# Fitting a helical minibinder to a Paenibacillus GAF domain

A tryptophan sits on a β-strand of our target, a GAF domain-containing protein from Paenibacillus, within a hydrophobic patch covered by the second helix of a 90-residue minibinder. Nothing here has been assayed: the structures and all effects on binding are model predictions.

Target sequence: MAWWNEVRQMIYPSMEENVDQEIQQELDSLCKITTSDFSGLAWIDLQDSRIRWLYVSGNTNERYKRLAQKLGRGLAGLVMKLGRPIIIDAVMNEKELSRLQHDYPIMLVEHLHTALAVPIKLQDETRAVLLIGNRSDRYYEDNDLHLVSNLIDRFEQLLQ

Starting binder: DEFLKKFMSEEEYKSYKAGKQYGPAKASLAIYRMSNQVKRLLKEHGVYNEEVKELRKKYAERFRKAKLGEIQKIKGEFVNDLWEAVKKQQ

That tryptophan is Trp43. The binder's helices 2 and 4 also meet the target's amino-terminal segment, including Trp3, Trp4 and Ile11. Each candidate is built from the incumbent, the best design so far, and substitutions always refer to the binder.

## Helix 1 and the middle of helix 2

The first candidate combines Phe7Asn with Ser15Ala. Phe7 rests against the target's His102 and Leu108, while Ser15 has no lasting partner. Relative to the incumbent, the pair makes a roughly equivalent binder in the model, and is not kept. Neither new residue holds a contact, suggesting that the phenylalanine's packing is dispensable.

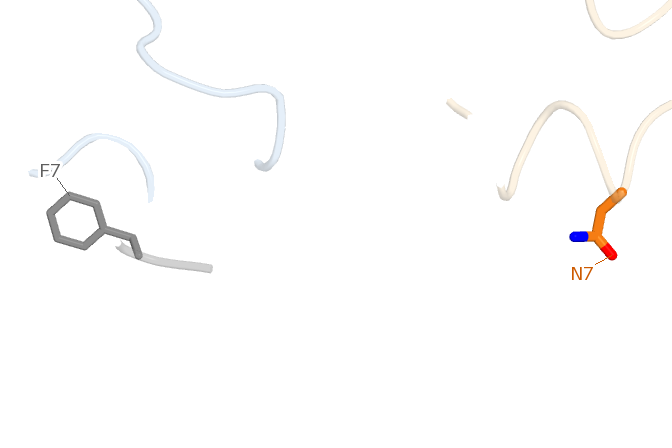
Phe7Asn, with the old binder overlaid on the new pose, the old side chain gray and the new one orange; target residues, blue in these close-ups, are too distant to appear here. Here and below, any dashes link polar atoms that lie close in one sampled model; the text follows the consensus of the predictions, so the two can differ.

Next come Ala18Gly, at a position without a steady contact, and Met34Val, which replaces a side chain lying on the target's Ile11. Once they are introduced, the predicted interaction weakens sharply. No reliable pose emerges. Glycine may loosen the helix, and the short, branched valine may fit poorly against Ile11.

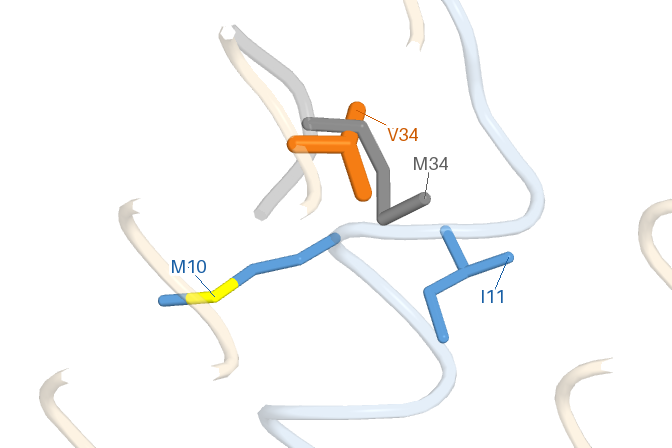
Met34Val beside the target's Met10 and Ile11.

Ser15Gln is paired with Leu29Val, where the leucine nestles among the target's Trp43, Leu54, Tyr55 and Leu159. The expected effect on affinity is detrimental. Gln15 finds no partner and Val29 retains only Trp43, so valine is probably too short to fill this patch.

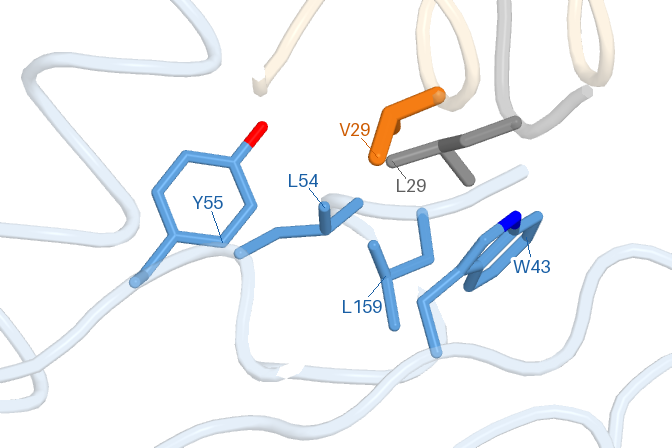
Leu29Val with the target's Trp43, Leu54, Tyr55 and Leu159.

## Around the target's amino-terminal helix

Another candidate carries Tyr13Gln, Met34Asp, Phe78Val and Gln90Met. Met34 and Phe78 both lean on the target's Ile11, Gln90 grazes its Met1, and Tyr13 has no stable contact. Together they make a much poorer predicted binder. The model cannot place it confidently. A charge beside Ile11 and the loss of an aromatic ring there are both plausible causes.

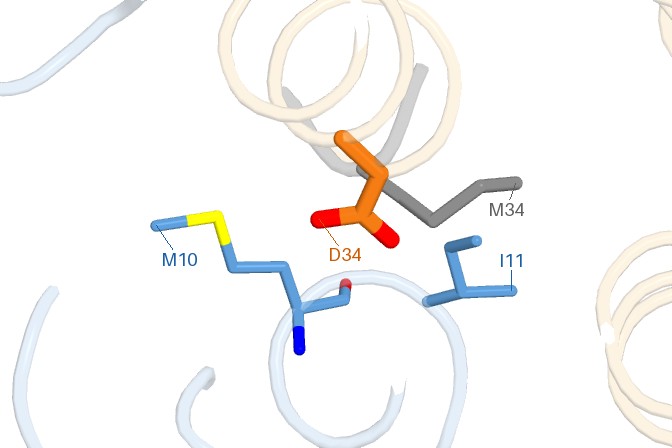
Met34Asp next to the target's Met10 and Ile11.

Asp1Trp, Gln37Tyr, Val38Trp and His45Val replace, respectively, a salt bridge to the target's Arg63 and packing against its Met10, Ile11 and Trp3. With these in place, the modelled interaction weakens greatly. There is no trustworthy pose to inspect, though large neighboring rings at 37 and 38 could crowd the target's helix.

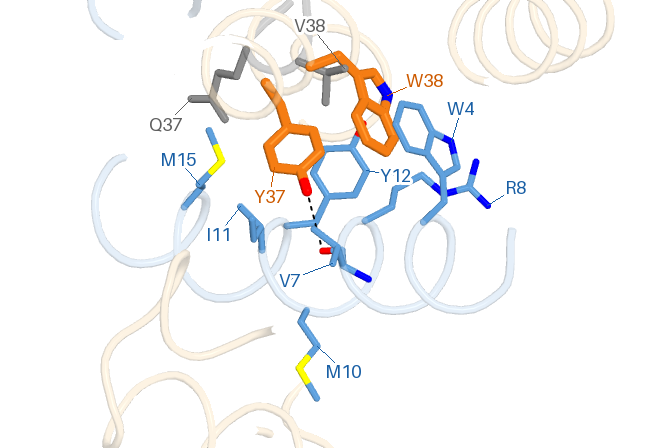
Val38Trp and Gln37Tyr near target residues including Val7, Met10, Ile11 and Tyr12.

Gln72Ile alters a helix 4 residue that only brushes the target's Tyr12. The predicted effect on affinity is severely detrimental. No convincing pose is found, and so faint an original contact does not explain why.

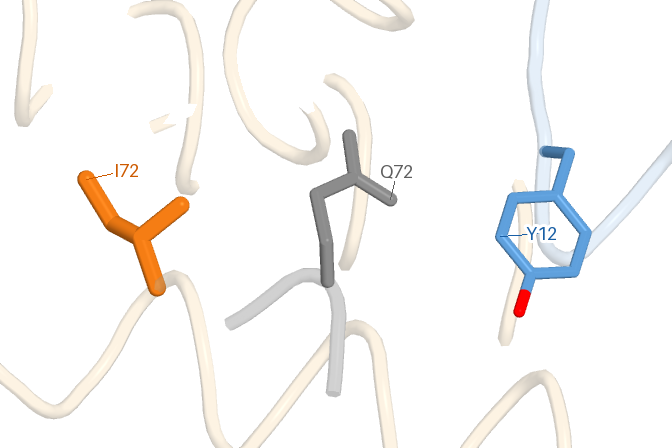
Gln72Ile, overlaid on the earlier design's pose, beside the target's Tyr12.

Leu41Phe enlarges a helix 2 side chain that sits against the target's Glu6 and Val7. It makes a better binder by prediction, and this candidate becomes the incumbent. The ring keeps those partners and reaches the target's Trp3 and Met10, while the binder's Gln37 lets go of Met10. The broader hydrophobic surface likely fills space that leucine leaves open.

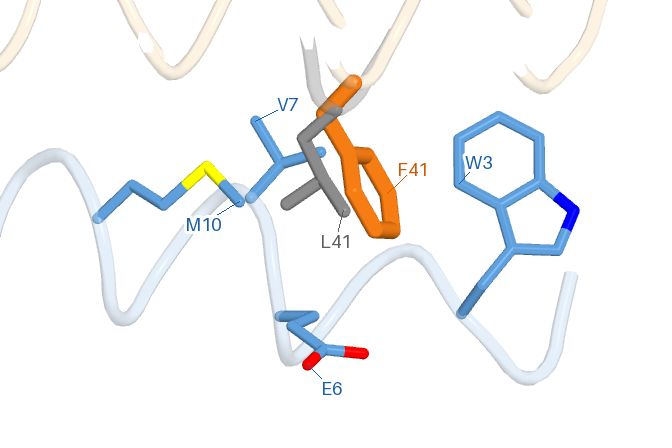
Leu41Phe against the target's Trp3, Glu6, Val7 and Met10.

## The strand patch and the Ile11 edge

Leu29Tyr revisits the leucine in the Trp43 patch. It comes with Lys75Phe, whose lysine packs against the target's Ile11 and Tyr12 and hydrogen-bonds to the Ile11 backbone. Once both are introduced, the computed interaction weakens. Tyr29 gains a hydrogen bond to the target's Leu159 backbone but loses Tyr55. Phe75, unable to donate a side-chain hydrogen bond, keeps only its packing on Ile11 and trades Tyr12 for Pro13. Either change could be responsible.

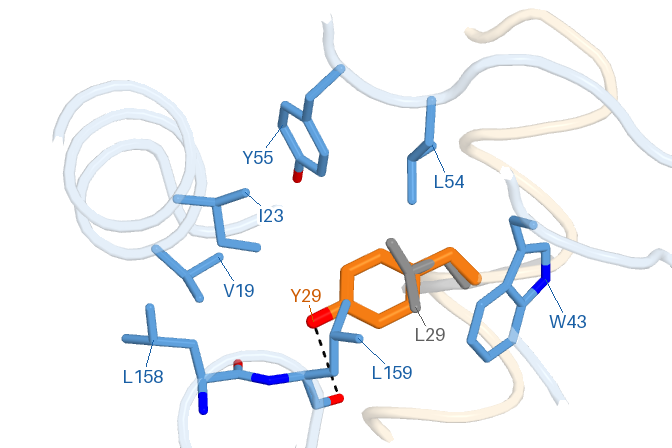
Leu29Tyr among target residues including Trp43, Leu54, Tyr55 and Leu159.

Met8Pro, Met34Phe, Lys75Gln and Val79Ala arrive together. Met8 skims the target's Leu67; the others all touch its Ile11, with Lys75 and Val79 also meeting Tyr12. The expected effect on affinity is unfavorable. The pose shifts and Pro8 has no partner. Phe34 adds the target's Met10 and Gln75 preserves the backbone hydrogen bond, but positions 75 and 79 both leave Tyr12, which may contribute.

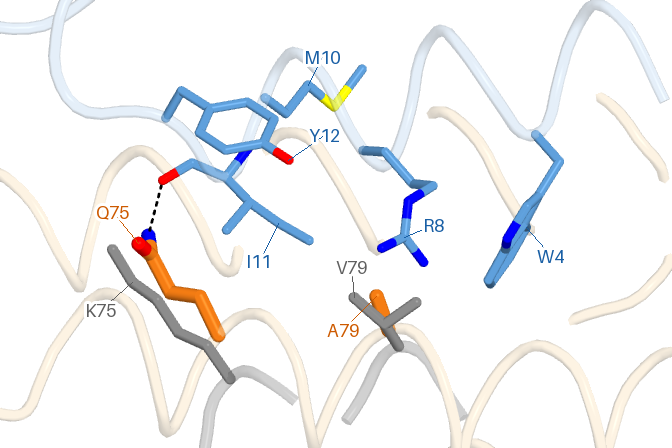
Val79Ala and Lys75Gln near the target's Trp4, Ile11 and Tyr12.

Lys20Ala removes a glancing contact with the target's Arg52, and Val79Asn changes the valine resting on Ile11 and Tyr12. The result is a better predicted binder and the new incumbent. Ala20 makes no steady contact. Asn79 gives up Tyr12 but stays on Ile11 and hydrogen-bonds to the target's Trp4. That bond plausibly compensates in a way alanine cannot, though neither substitution is tested alone.

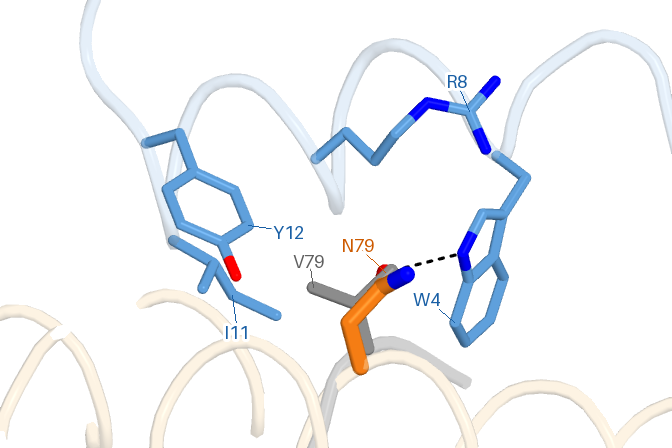
Val79Asn with the target's Trp4, Arg8, Ile11 and Tyr12.

## Trp3, Trp4 and the Gln47 loop

His45Lys changes a helix 2 residue lying against the target's Trp3. With it, the modelled interaction strengthens, and the lysine is carried forward. It also packs on Trp3, and elsewhere the binder's Glu12 gains a hydrogen bond to the target's Gln69. A long, positively charged side chain can suit an indole ring, but the contacts alone do not settle the reason.

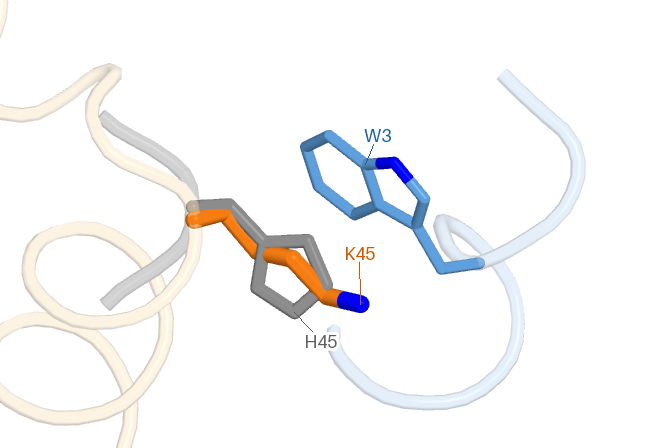
His45Lys beside the target's Trp3.

Arg64Lys and Trp83Tyr are conservative changes to residues touching the target's Leu46 and its Met1 and Trp4, respectively. Little effect on affinity is expected, so the incumbent stays. Both replacements keep the same partners, suggesting that a smaller aromatic ring suffices at 83.

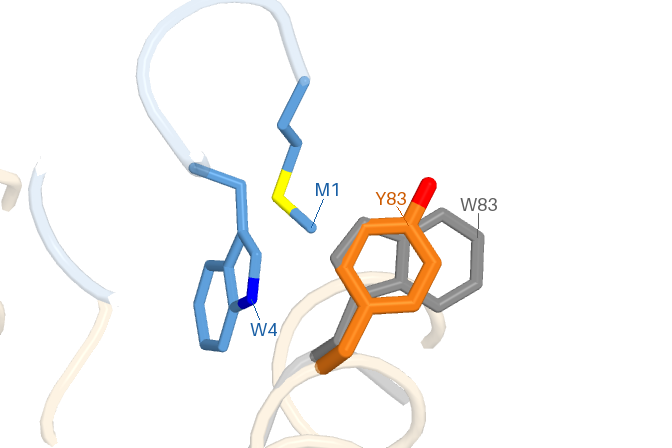
Trp83Tyr, from the candidate with Arg64Lys, against the target's Met1 and Trp4.

Trp83Tyr then returns with Pro24Arg, Arg56Leu and Ile74Val. Pro24 hardly reaches the target's Asp45, and Arg56 and Ile74 have no steady target contacts. This set makes a better binder in the model and takes over as incumbent. Arg24 forms a salt bridge with Asp45, and both packs against and hydrogen-bonds to the target's Gln47. The binder's Ser15 gains a hydrogen bond to the target's Arg66, while its Asp1 loses its salt bridges. Tyr83 packs as before and positions 56 and 74 still lack contacts, making arginine the likeliest contributor, although it is not isolated.

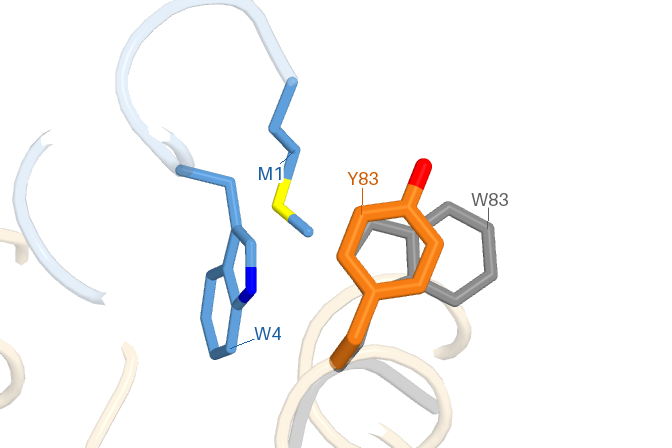
Trp83Tyr, from the candidate with Pro24Arg, beside the target's Met1 and Trp4.

Leu82Tyr replaces a helix 4 leucine packed against the target's Trp4. Once it is introduced, the predicted interaction weakens drastically. Tyr82 leaves Trp4 and merely grazes Trp3 and Val7, and the binder's distant Arg24 loses its salt bridge and hydrogen bond. The bulkier, more polar ring probably unsettles how the whole binder sits.

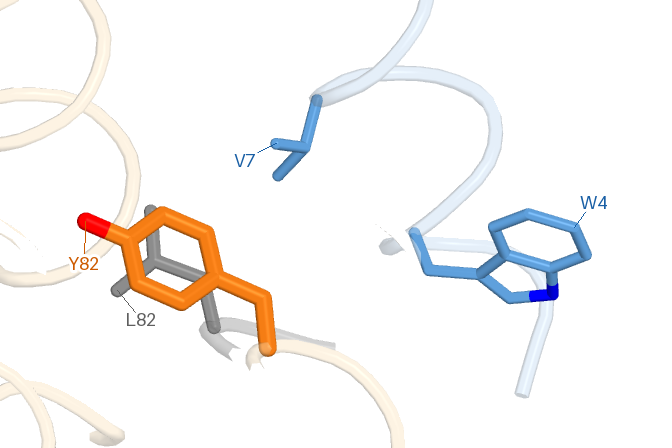
Leu82Tyr near the target's Trp4 and Val7.

## Leu54 and the flanks of the interface

Tyr22Arg is combined with Ala66Glu. Tyr22 lies on the target's Leu54 and Lys65 and hydrogen-bonds to the Leu54 backbone, while Ala66 bonds through its backbone to the target's Gln47. The computed effect on affinity is negligible, and the pair is set aside. Arg22 reproduces the tyrosine's contacts and adds a bond to the target's Trp53 backbone. Glu66 keeps its link, which needs no particular side chain.

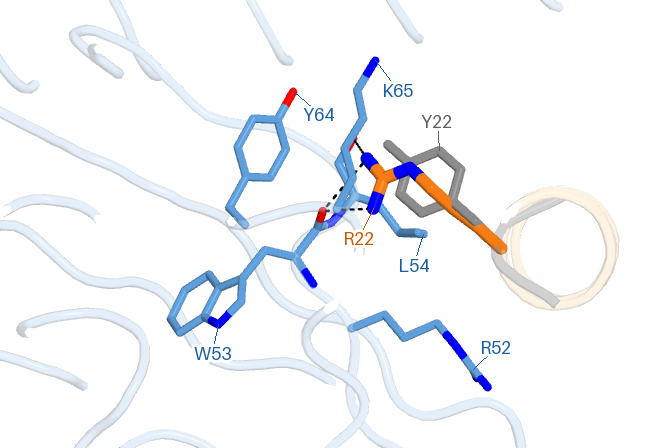
Tyr22Arg alongside the target's Trp53, Leu54 and Lys65.

Lys65Arg changes a binder residue whose backbone bonds to the target's Gln47, and Lys75Glu reverses the charge beside Ile11 and Tyr12. The candidate is predicted to be a far poorer binder. Arg65 loses its contact, and Glu75 hydrogen-bonds to Tyr12 but abandons Ile11. Arg24's polar contacts also vanish. A carboxylate cannot donate a hydrogen bond to a backbone carbonyl, which may explain part of the loss.

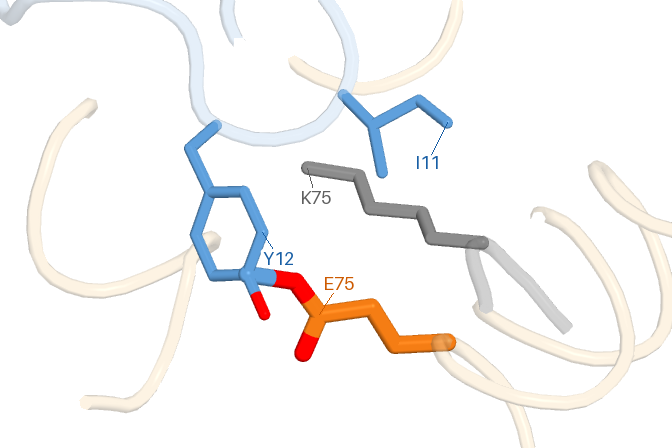
Lys75Glu with the target's Ile11 and Tyr12.

Lys75Glu appears again with Lys65Gln, Phe41Gln and Lys45Arg. This alters the same Ile11 and Gln47 links, along with Phe41's broad footprint on the target's helix and Lys45's contact with Trp3. The modelled interaction weakens steeply. The pose moves, Gln41 scarcely touches the target, Gln65 has no partner and Glu75 retains only Tyr12. Arg45 leaves Trp3 for Met10 and a salt bridge with the target's Glu6, apparently too little to offset the losses.

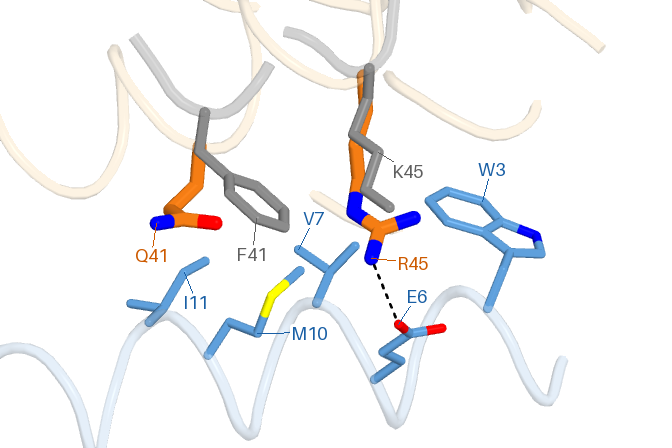
Phe41Gln and Lys45Arg near the target's Trp3, Glu6, Val7, Met10 and Ile11.

Tyr22Val shrinks the residue that packs on the target's Leu54 and Lys65 and bonds to the Leu54 backbone. Essentially no effect on affinity is expected, and the incumbent stands. Val22 keeps the packing without the hydrogen bond, while the binder's Glu11 gains a salt bridge to the target's Arg66 and its Ser28 loses hold of Trp43. Position 22 appears tolerant.

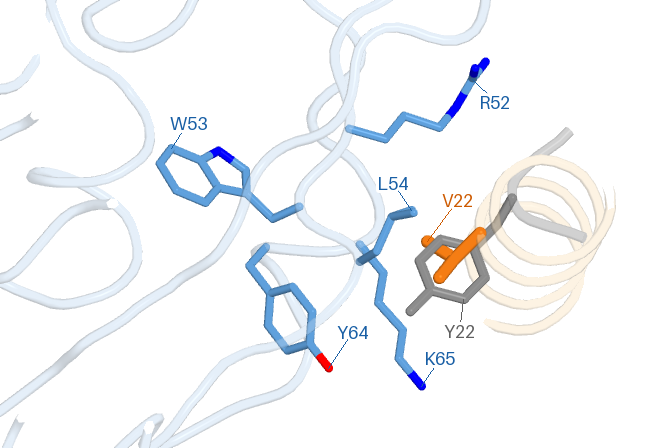
Tyr22Val beside the target's Leu54 and Lys65.

## What this target wants

The best design carries Lys20Ala, Pro24Arg, Leu41Phe, His45Lys, Arg56Leu, Ile74Val, Val79Asn and Trp83Tyr. It is predicted to bind far better than the starting design, with a confidently modelled interface.

Final binder: DEFLKKFMSEEEYKSYKAGAQYGRAKASLAIYRMSNQVKRFLKEKGVYNEEVKELLKKYAERFRKAKLGEIQKVKGEFNNDLYEAVKKQQ

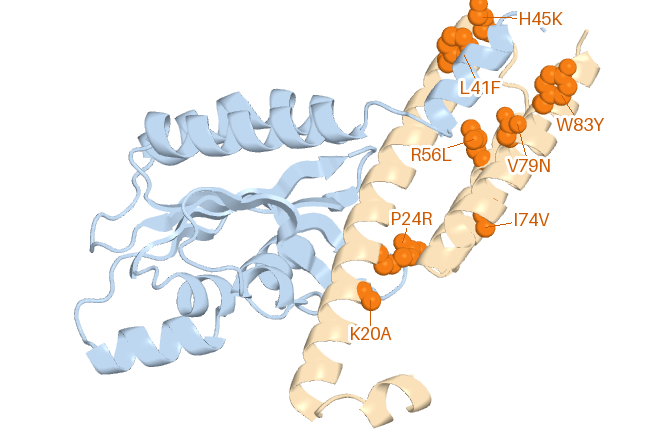
The final complex, with the target pale blue, the binder pale orange and side chains that differ from the start as orange spheres.

On the target's strands, the predictions favor leucine at binder position 29 to fill the Trp43 patch, flanked by Tyr32 and Arg33, with arginine at 24 to engage the target's Asp45 and Gln47. Along its amino-terminal helix, they favor phenylalanine at 41, lysine at 45 against Trp3, and leucine at 82 and asparagine at 79 against Trp4. The target's Ile11 is best served by keeping the binder's Met34 and Phe78 for packing and Lys75 for its backbone hydrogen bond. Position 22 accepts varied side chains, and 83 takes either tryptophan or tyrosine.

The clearest changes to avoid are tyrosine at 82 and isoleucine at 72, each very costly on its own in the model. Resizing Leu29, replacing Met34 or Lys75, adding bulk at 37 and 38, and making 41 polar also look risky, though that evidence comes only from combined substitutions.